Mutating a minibinder against an Anaerolineae restriction endonuclease

The target is a restriction endonuclease from Anaerolineae, possibly one domain of it: MAFKKQHVEKWIAAEFPGEKLVSMVASGLWTVDYSGTGSRNPGDHRRTELVASLGLDQELQISPFYSTTFYALTEKQIILGTRSGFSNRPKDIIHAAPLDGLIIHWFDDTVGPNRSRNFVTIFSDGKWRADKTGLTALGRPLKNSTADEFVKALGSHAKQVLNP

The starting design is an 81-residue minibinder: DEDFDEDDIDWLYIKAYQFFFGGRRYSADELREMIDIMEIFRRAFRRFRRRNRHRDRRRYDATEALIELFLRSLRRELRRL

Predicted complex (target, then binder):
Amino acid sequence: MAFKKQHVEKWIAAEFPGEKLVSMVASGLWTVDYSGTGSRNPGDHRRTELVASLGLDQELQISPFYSTTFYALTEKQIILGTRSGFSNRPKDIIHAAPLDGLIIHWFDDTVGPNRSRNFVTIFSDGKWRADKTGLTALGRPLKNSTADEFVKALGSHAKQVLNP
Amino acid sequence: DEDFDEDDIDWLYIKAYQFFFGGRRYSADELREMIDIMEIFRRAFRRFRRRNRHRDRRRYDATEALIELFLRSLRRELRRL
Repeated sequence: MAFKKQHVEKWIAAEFPGEKLVSMVASGLWTVDYSGTGSRNPGDHRRTELVASLGLDQELQISPFYSTTFYALTEKQIILGTRSGFSNRPKDIIHAAPLDGLIIHWFDDTVGPNRSRNFVTIFSDGKWRADKTGLTALGRPLKNSTADEFVKALGSHAKQVLNP
Repeated sequence: DEDFDEDDIDWLYIKAYQFFFGGRRYSADELREMIDIMEIFRRAFRRFRRRNRHRDRRRYDATEALIELFLRSLRRELRRL
């Protein structure tokens, strides 16, 4: 099933009673396409260069072993969680941190017909993660993508990377 | 009312491709879970299709055929274990 806001709302209500989901986005290390070409696309290289240019401490990197994830933004915090494999539902909390000090650098890339939004998330405690979300499926824009809503909801926490 | 939409159809094509061409092996428990989810998916798709019966008939016929193929193939794989 597609990863949907109402499933994340239910999960937030269970994990953090009384807390309201503001926005969310599916994330991961693989492209949304079916080819499995993830780490070889130009956006992956550019994301790696961004990490290097930010001087991020490799010991603070949240494990890249987590390959199927999501971000949830509430009124109090940002949460990185896992998605269940086939059912595609929120599962476990990987990391959660207050919003004060959160920075998410982002940029979009295109490889053939596929578009992705890349993230370098720096949590308030200095831990960080580099990942992405797909903007297309089967070469077409996702009709119900939350990626634009997520960046908008982040407001000043989101920093678009403009690379000449 | 119903939460099924066109993104769920795209999810189906991605998951079917991964199953048929991804080269991964699946445990019996994983196959049973996939079958259960695909049966729920098929019911949701049929409700969605009834709401949209005057739209995109060719695509929805192909989607129905893919769901049935995927279920048959999952059940076959489970029997081989």

The binder's acidic opening loop and first helix lie against the target's N-terminus and its loop from Ala137 to Asn144. Side chains from all three binder helices gather around target Phe86. All structures and binding effects described here are computed, not measured. Each step mutates the parent sequence, the best design so far, and is compared with it. Residues are the binder's unless marked as the target's.

1. Problem: What do Glu6 to Met, Asp8 to Glu and Phe41 to Arg do together? Solution: Predicted binding is far weaker, and the parent stays. Glu6 rested on target Lys143, Asp8 bonded to target Lys4 and the Ala2 backbone, and Phe41 lay against target Met1. The variant has no reliable pose, so its contacts are unknown.

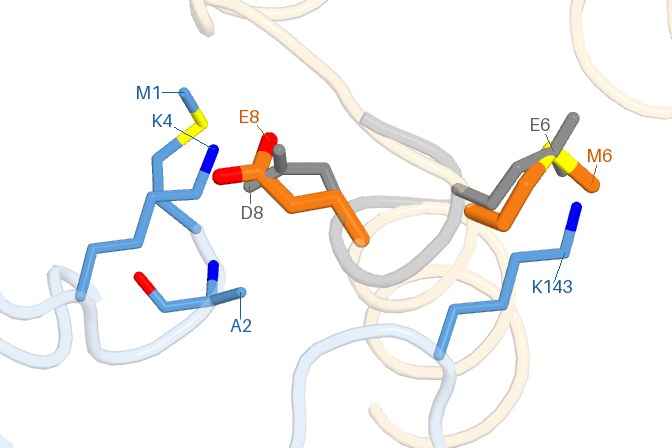
Asp8 to Glu and Glu6 to Met are overlaid on the parent's pose, with old side chains gray, new ones orange, and target Met1, Ala2, Lys4 and Lys143 blue. Dashes in these pictures mark polar contacts in a single prediction; the text counts only contacts that most of the models share.

2. Problem: How does Phe70 to Leu fare? Solution: It is predicted to weaken binding and is dropped. Phe70, in helix 3, touched target Phe86. The model cannot place the variant with confidence, but the smaller, nonaromatic leucine may fill that space less well.

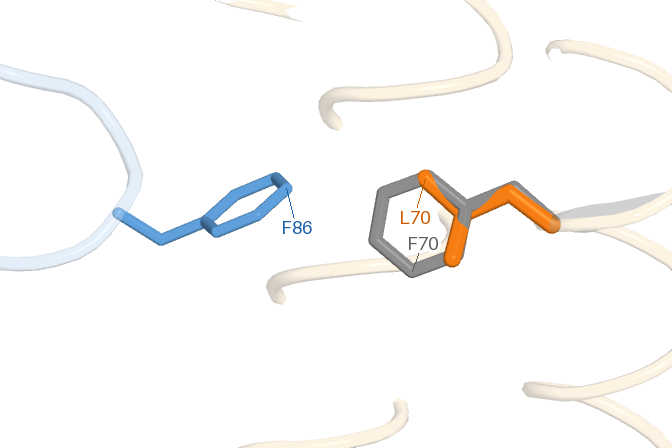
Phe70 to Leu is overlaid on the parent's pose beside target Phe86.

3. Problem: What follows from Ile37 to Thr with Arg53 to Pro? Solution: The pair is predicted to boost binding and is carried forward. Thr37, in helix 2, keeps isoleucine's contact with target Phe86 and Ser87, where its hydroxyl may suit a partly polar edge. Loop position 53 makes no lasting contact either way. Glu2 gains bonds to target His7 and Arg89, and Asp7 meets target Leu142, while Asp3 loses a hydrogen bond to target Gln6. Neither mutation can take sole credit.

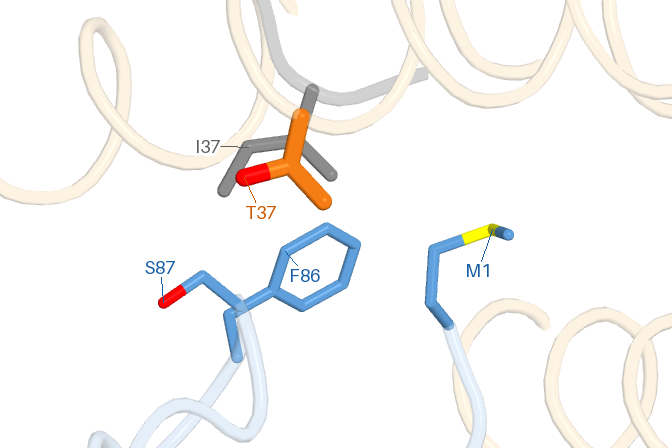
Ile37 to Thr is shown with target Met1, Phe86 and Ser87.

4. Problem: What about Asp10 to Asn, Tyr13 to Lys and Glu33 to Ala? Solution: The variant ranks far lower and is set aside. Asn10 still touches target Ala137 and Leu138 but, being neutral, loses the salt bridge to target Arg140, a possible cause. Lys13 leans on target Leu138, which tyrosine only grazed, and Ala33 gives up faint contact with target Ser84 and Ser87.

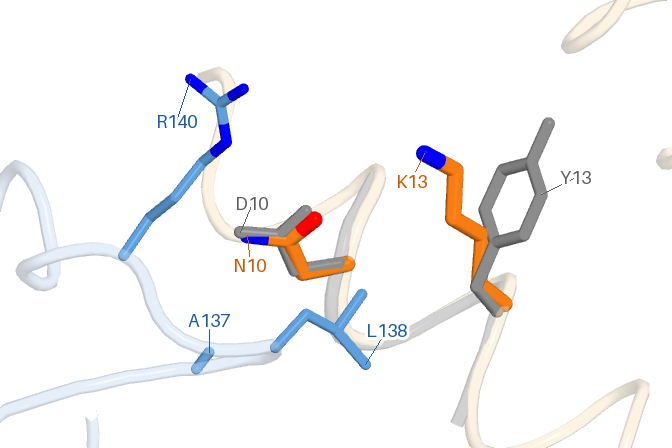
Asp10 to Asn and Tyr13 to Lys appear with target Ala137, Leu138 and Arg140.

5. Problem: What does Arg51 to Glu do? Solution: Predicted binding is stronger, and this becomes the parent. Neither side chain at this helix 2 position steadily touches the target, and Glu6 loses a salt bridge to target Lys143. The contacts do not explain the gain, though a more negative binder may suit this basic site.

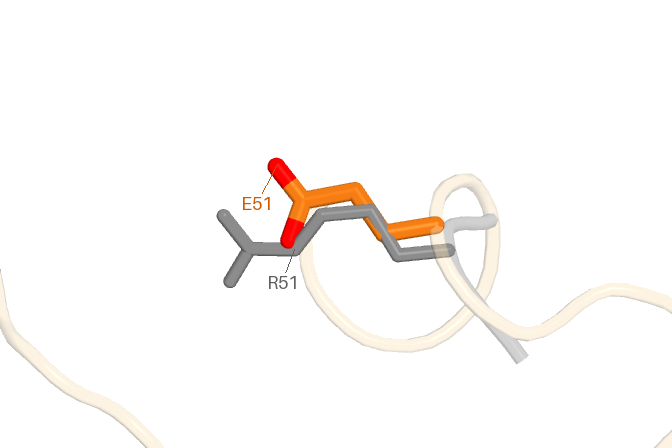
Arg51 to Glu is shown with no target residue near enough to draw.

6. Problem: How do Trp11 to Tyr and Ile14 to Tyr fare in helix 1? Solution: They are predicted to diminish binding sharply and are discarded. Trp11 hydrogen-bonded to the target's Met1 backbone and nestled against its Met1, Ala2 and Phe86. Tyr11 touches only target Met1 and Asn88, suggesting that a single ring cannot span the same surface. Position 14 keeps target Tyr34 but trades target Leu138 for target Asp33.

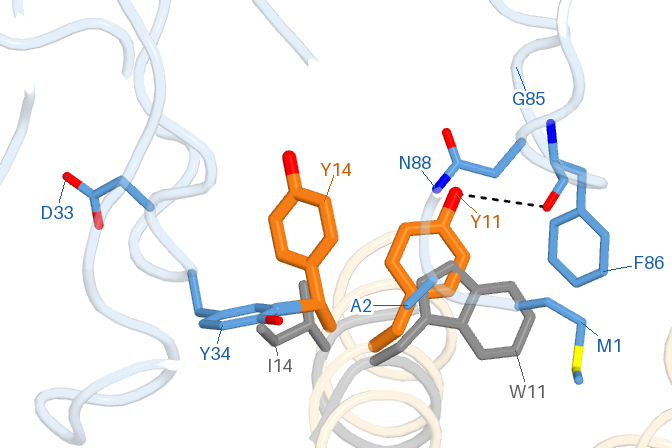
Trp11 to Tyr and Ile14 to Tyr appear among target Met1, Ala2, Asp33, Tyr34, Phe86 and Asn88.

7. Problem: What comes of Asp8 to Phe with Asp10 to Val? Solution: By the model, this variant is far less likely to bind, so the parent stands. No dependable pose emerges. The aspartates paired with target Lys4 and Arg140, respectively, and nonpolar side chains cannot form such salt bridges.

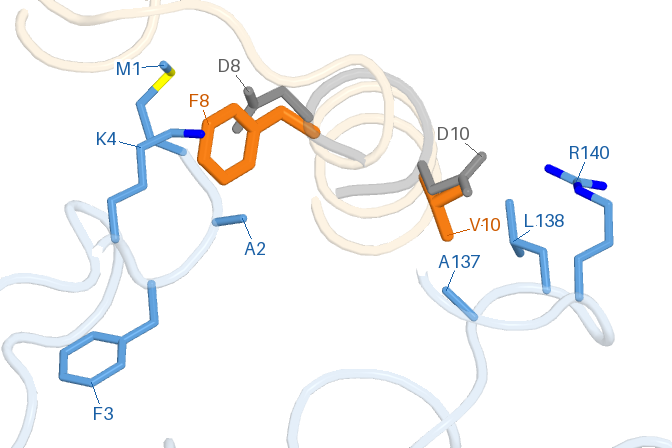
Asp10 to Val and Asp8 to Phe are overlaid on the parent's pose near target Lys4, Leu138 and Arg140.

8. Problem: And Asp7 to Leu with Tyr13 to Val? Solution: Predicted binding is much weaker, and neither is kept. Asp7 hydrogen-bonded to the backbone of target Lys143 and Asn144, whereas Leu7 merely rests against target Ala2 and Asn144. Asp5 also loses its bonds to target Lys4 and Asn144. Val13 sits closer against target Leu138 than tyrosine did, which probably cannot offset the lost polar contacts.

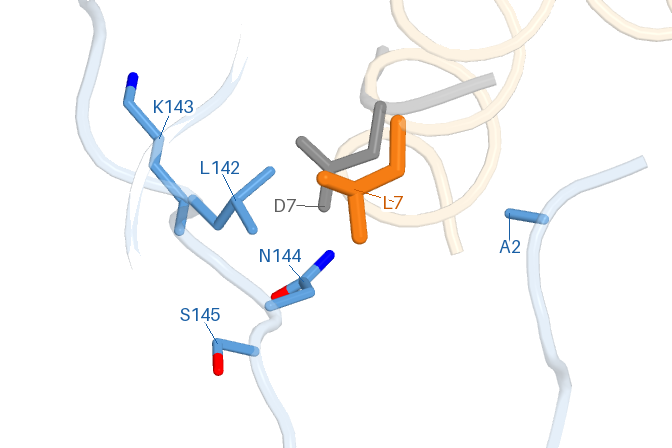
Asp7 to Leu is shown with target Ala2, Leu142, Lys143 and Asn144.

9. Problem: What happens with Trp11 to Leu, Thr37 to His and Met38 to Val? Solution: The variant ranks far lower and is dropped. All three original residues touched target Phe86. Reshaping them may spoil the fit around that ring, but there is no trustworthy pose to check.

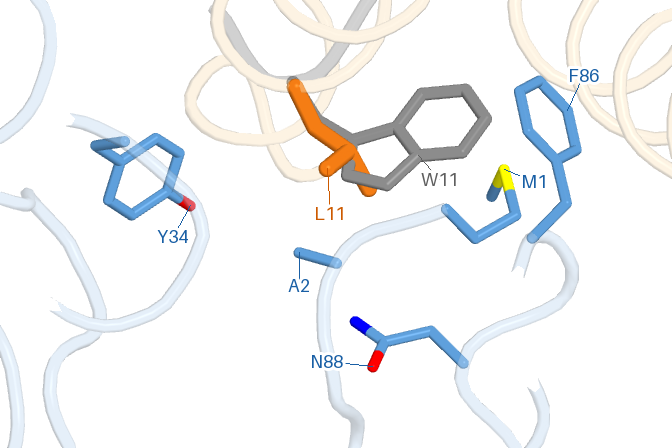
Trp11 to Leu is overlaid on the parent's pose near target Met1, Ala2 and Phe86.

10. Problem: How do Glu2 to Lys, Asp7 to Val and Ile14 to Val fare? Solution: They are predicted to weaken binding greatly, so the parent remains. The pose is uncertain. Lysine could repel target Arg89, the salt-bridge partner of Glu2. Valine lacks the carboxylate with which Asp7 held the target backbone, and offers less bulk than Ile14 against target Tyr34 and Leu138.

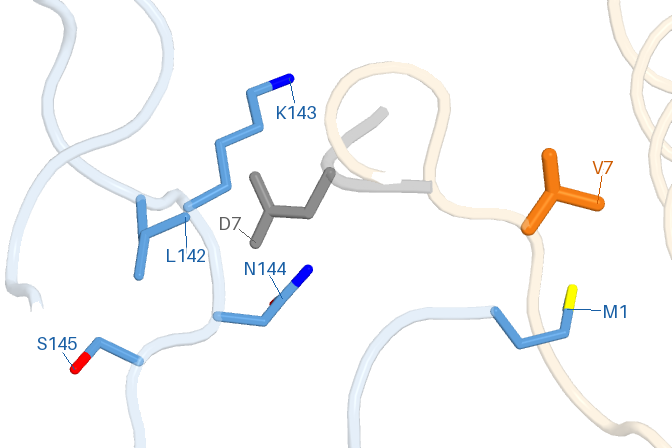
Asp7 to Val is overlaid on the parent's pose near target Leu142, Lys143 and Asn144.

11. Problem: What do Gln18 to Arg, Phe48 to Tyr and Ile67 to Ser do? Solution: Together they are predicted to strengthen binding, giving a new parent. These positions, one per helix, make no steady target contact before or after, so the effect is presumably indirect. Trp11 leaves target Ala2 but gains a hydrogen bond to the target's Phe86 backbone. Glu2 meets target Met1, and the Asp3 backbone bonds to target Lys4.

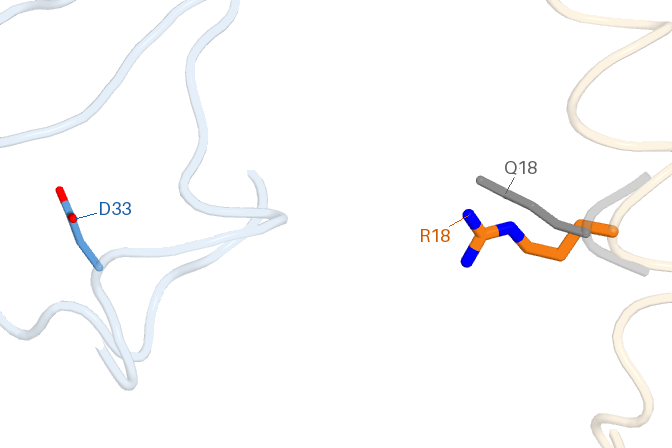
Gln18 to Arg is shown with target Asp33.

12. Problem: What about Glu2 to Ala, Glu6 to Leu and Glu33 to Asp? Solution: Predicted binding is far weaker, and the set is discarded. Ala2 loses glutamate's contacts with target Met1, His7 and Arg89, while Leu6 still lies against target Lys143. In helix 2, Glu33 hydrogen-bonded to target Ser84 and Ser87, which the shorter aspartate only brushes.

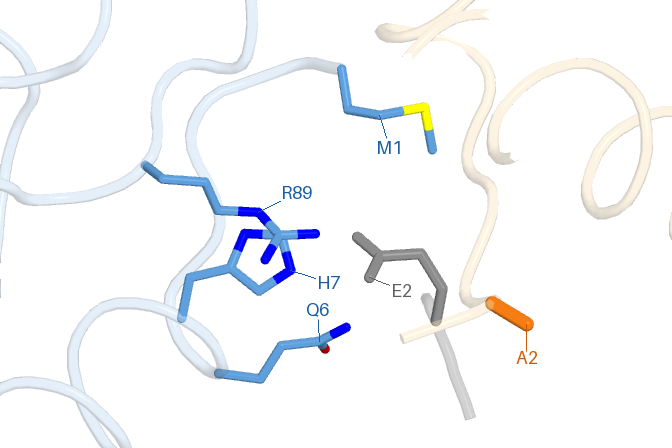
Glu2 to Ala appears with target Met1, Gln6, His7 and Arg89.

13. Problem: What follows from Asp3 to Asn with Glu64 to Ala? Solution: Predicted binding is about unchanged, and the parent stays. Asn3 replaces backbone hydrogen bonds to target Lys4 and Gln6 with a side-chain bond to that Gln6, which the Asp1 backbone also reaches. The exchange may balance out. Position 64, in helix 3, has no steady contact either way.

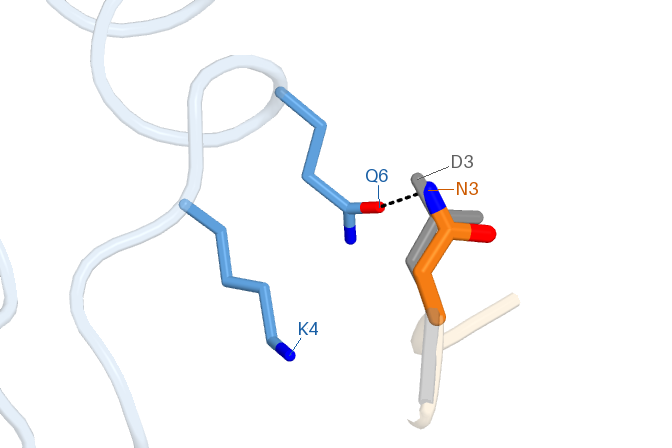
Asp3 to Asn is shown with target Lys4 and Gln6.

14. Problem: How does Asp5 to Thr fare? Solution: It ranks about level and is not adopted. Thr5 still touches target Asn144 but loses the hydrogen bond. Asp7 picks one up to that residue and Glu2 pairs with target Lys4, perhaps compensating.

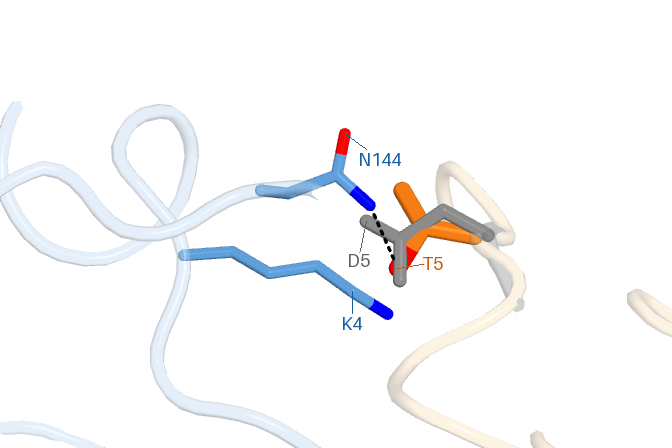
Asp5 to Thr appears with target Lys4 and Asn144.

15. Problem: What comes of Ile14 to Met, Glu33 to Asp and Phe41 to Ile? Solution: They are predicted to diminish binding greatly and are dropped. Met14 keeps target Leu138 and adds target Ala137, and Ile41 still meets target Met1. Asp33 again loses the serine hydrogen bonds, while Trp11 and Lys15 lose theirs to the target's Phe86 and Gly85 backbone. A looser hold on this loop is a plausible cause.

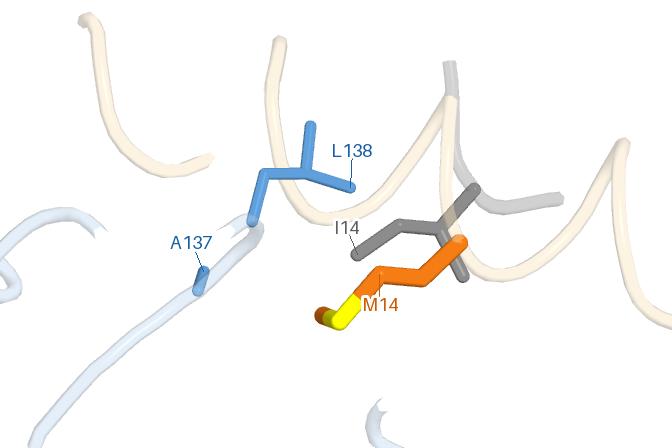
Ile14 to Met is shown with target Ala137 and Leu138.

The best design comes from step 11 and carries Arg18, Thr37, Tyr48, Glu51, Pro53 and Ser67. It ranks far higher than the start, with a confidently predicted interface: DEDFDEDDIDWLYIKAYRFFFGGRRYSADELREMIDTMEIFRRAFRRYRRENPHRDRRRYDATEALSELFLRSLRRELRRL

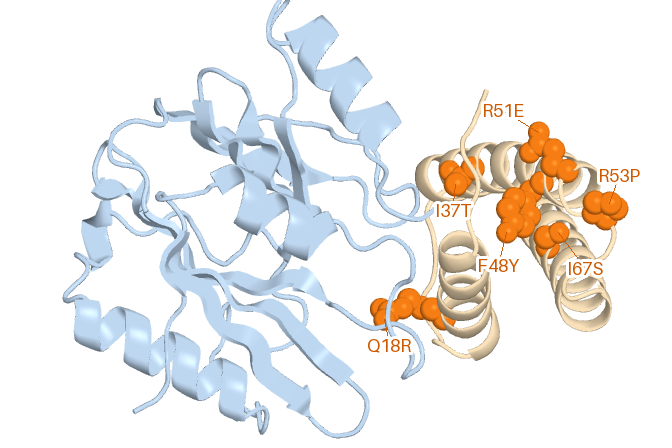
The final complex shows the target in pale blue, the binder in pale orange and the changed side chains as orange spheres.

The predictions favor a snug, mostly nonpolar cradle for target Phe86 and Met1, built from Trp11, Met34, Thr37, Met38, Phe41 and Phe70, with Ile14 against target Leu138. Around it they favor acids: Glu2, Asp8 and Asp10 for target Arg89, Lys4 and Arg140, Asp7 for the target's Lys143 and Asn144 backbone, and the long Glu33 for target Ser84 and Ser87. Positions 3 and 5 appear to tolerate neutral polar residues, and positions outside the interface can matter too. The predictions argue against removing the anchoring acids, shortening Glu33, or shrinking Trp11 or Phe70. Of those warnings, only the one about Phe70 rests on a mutation tested alone.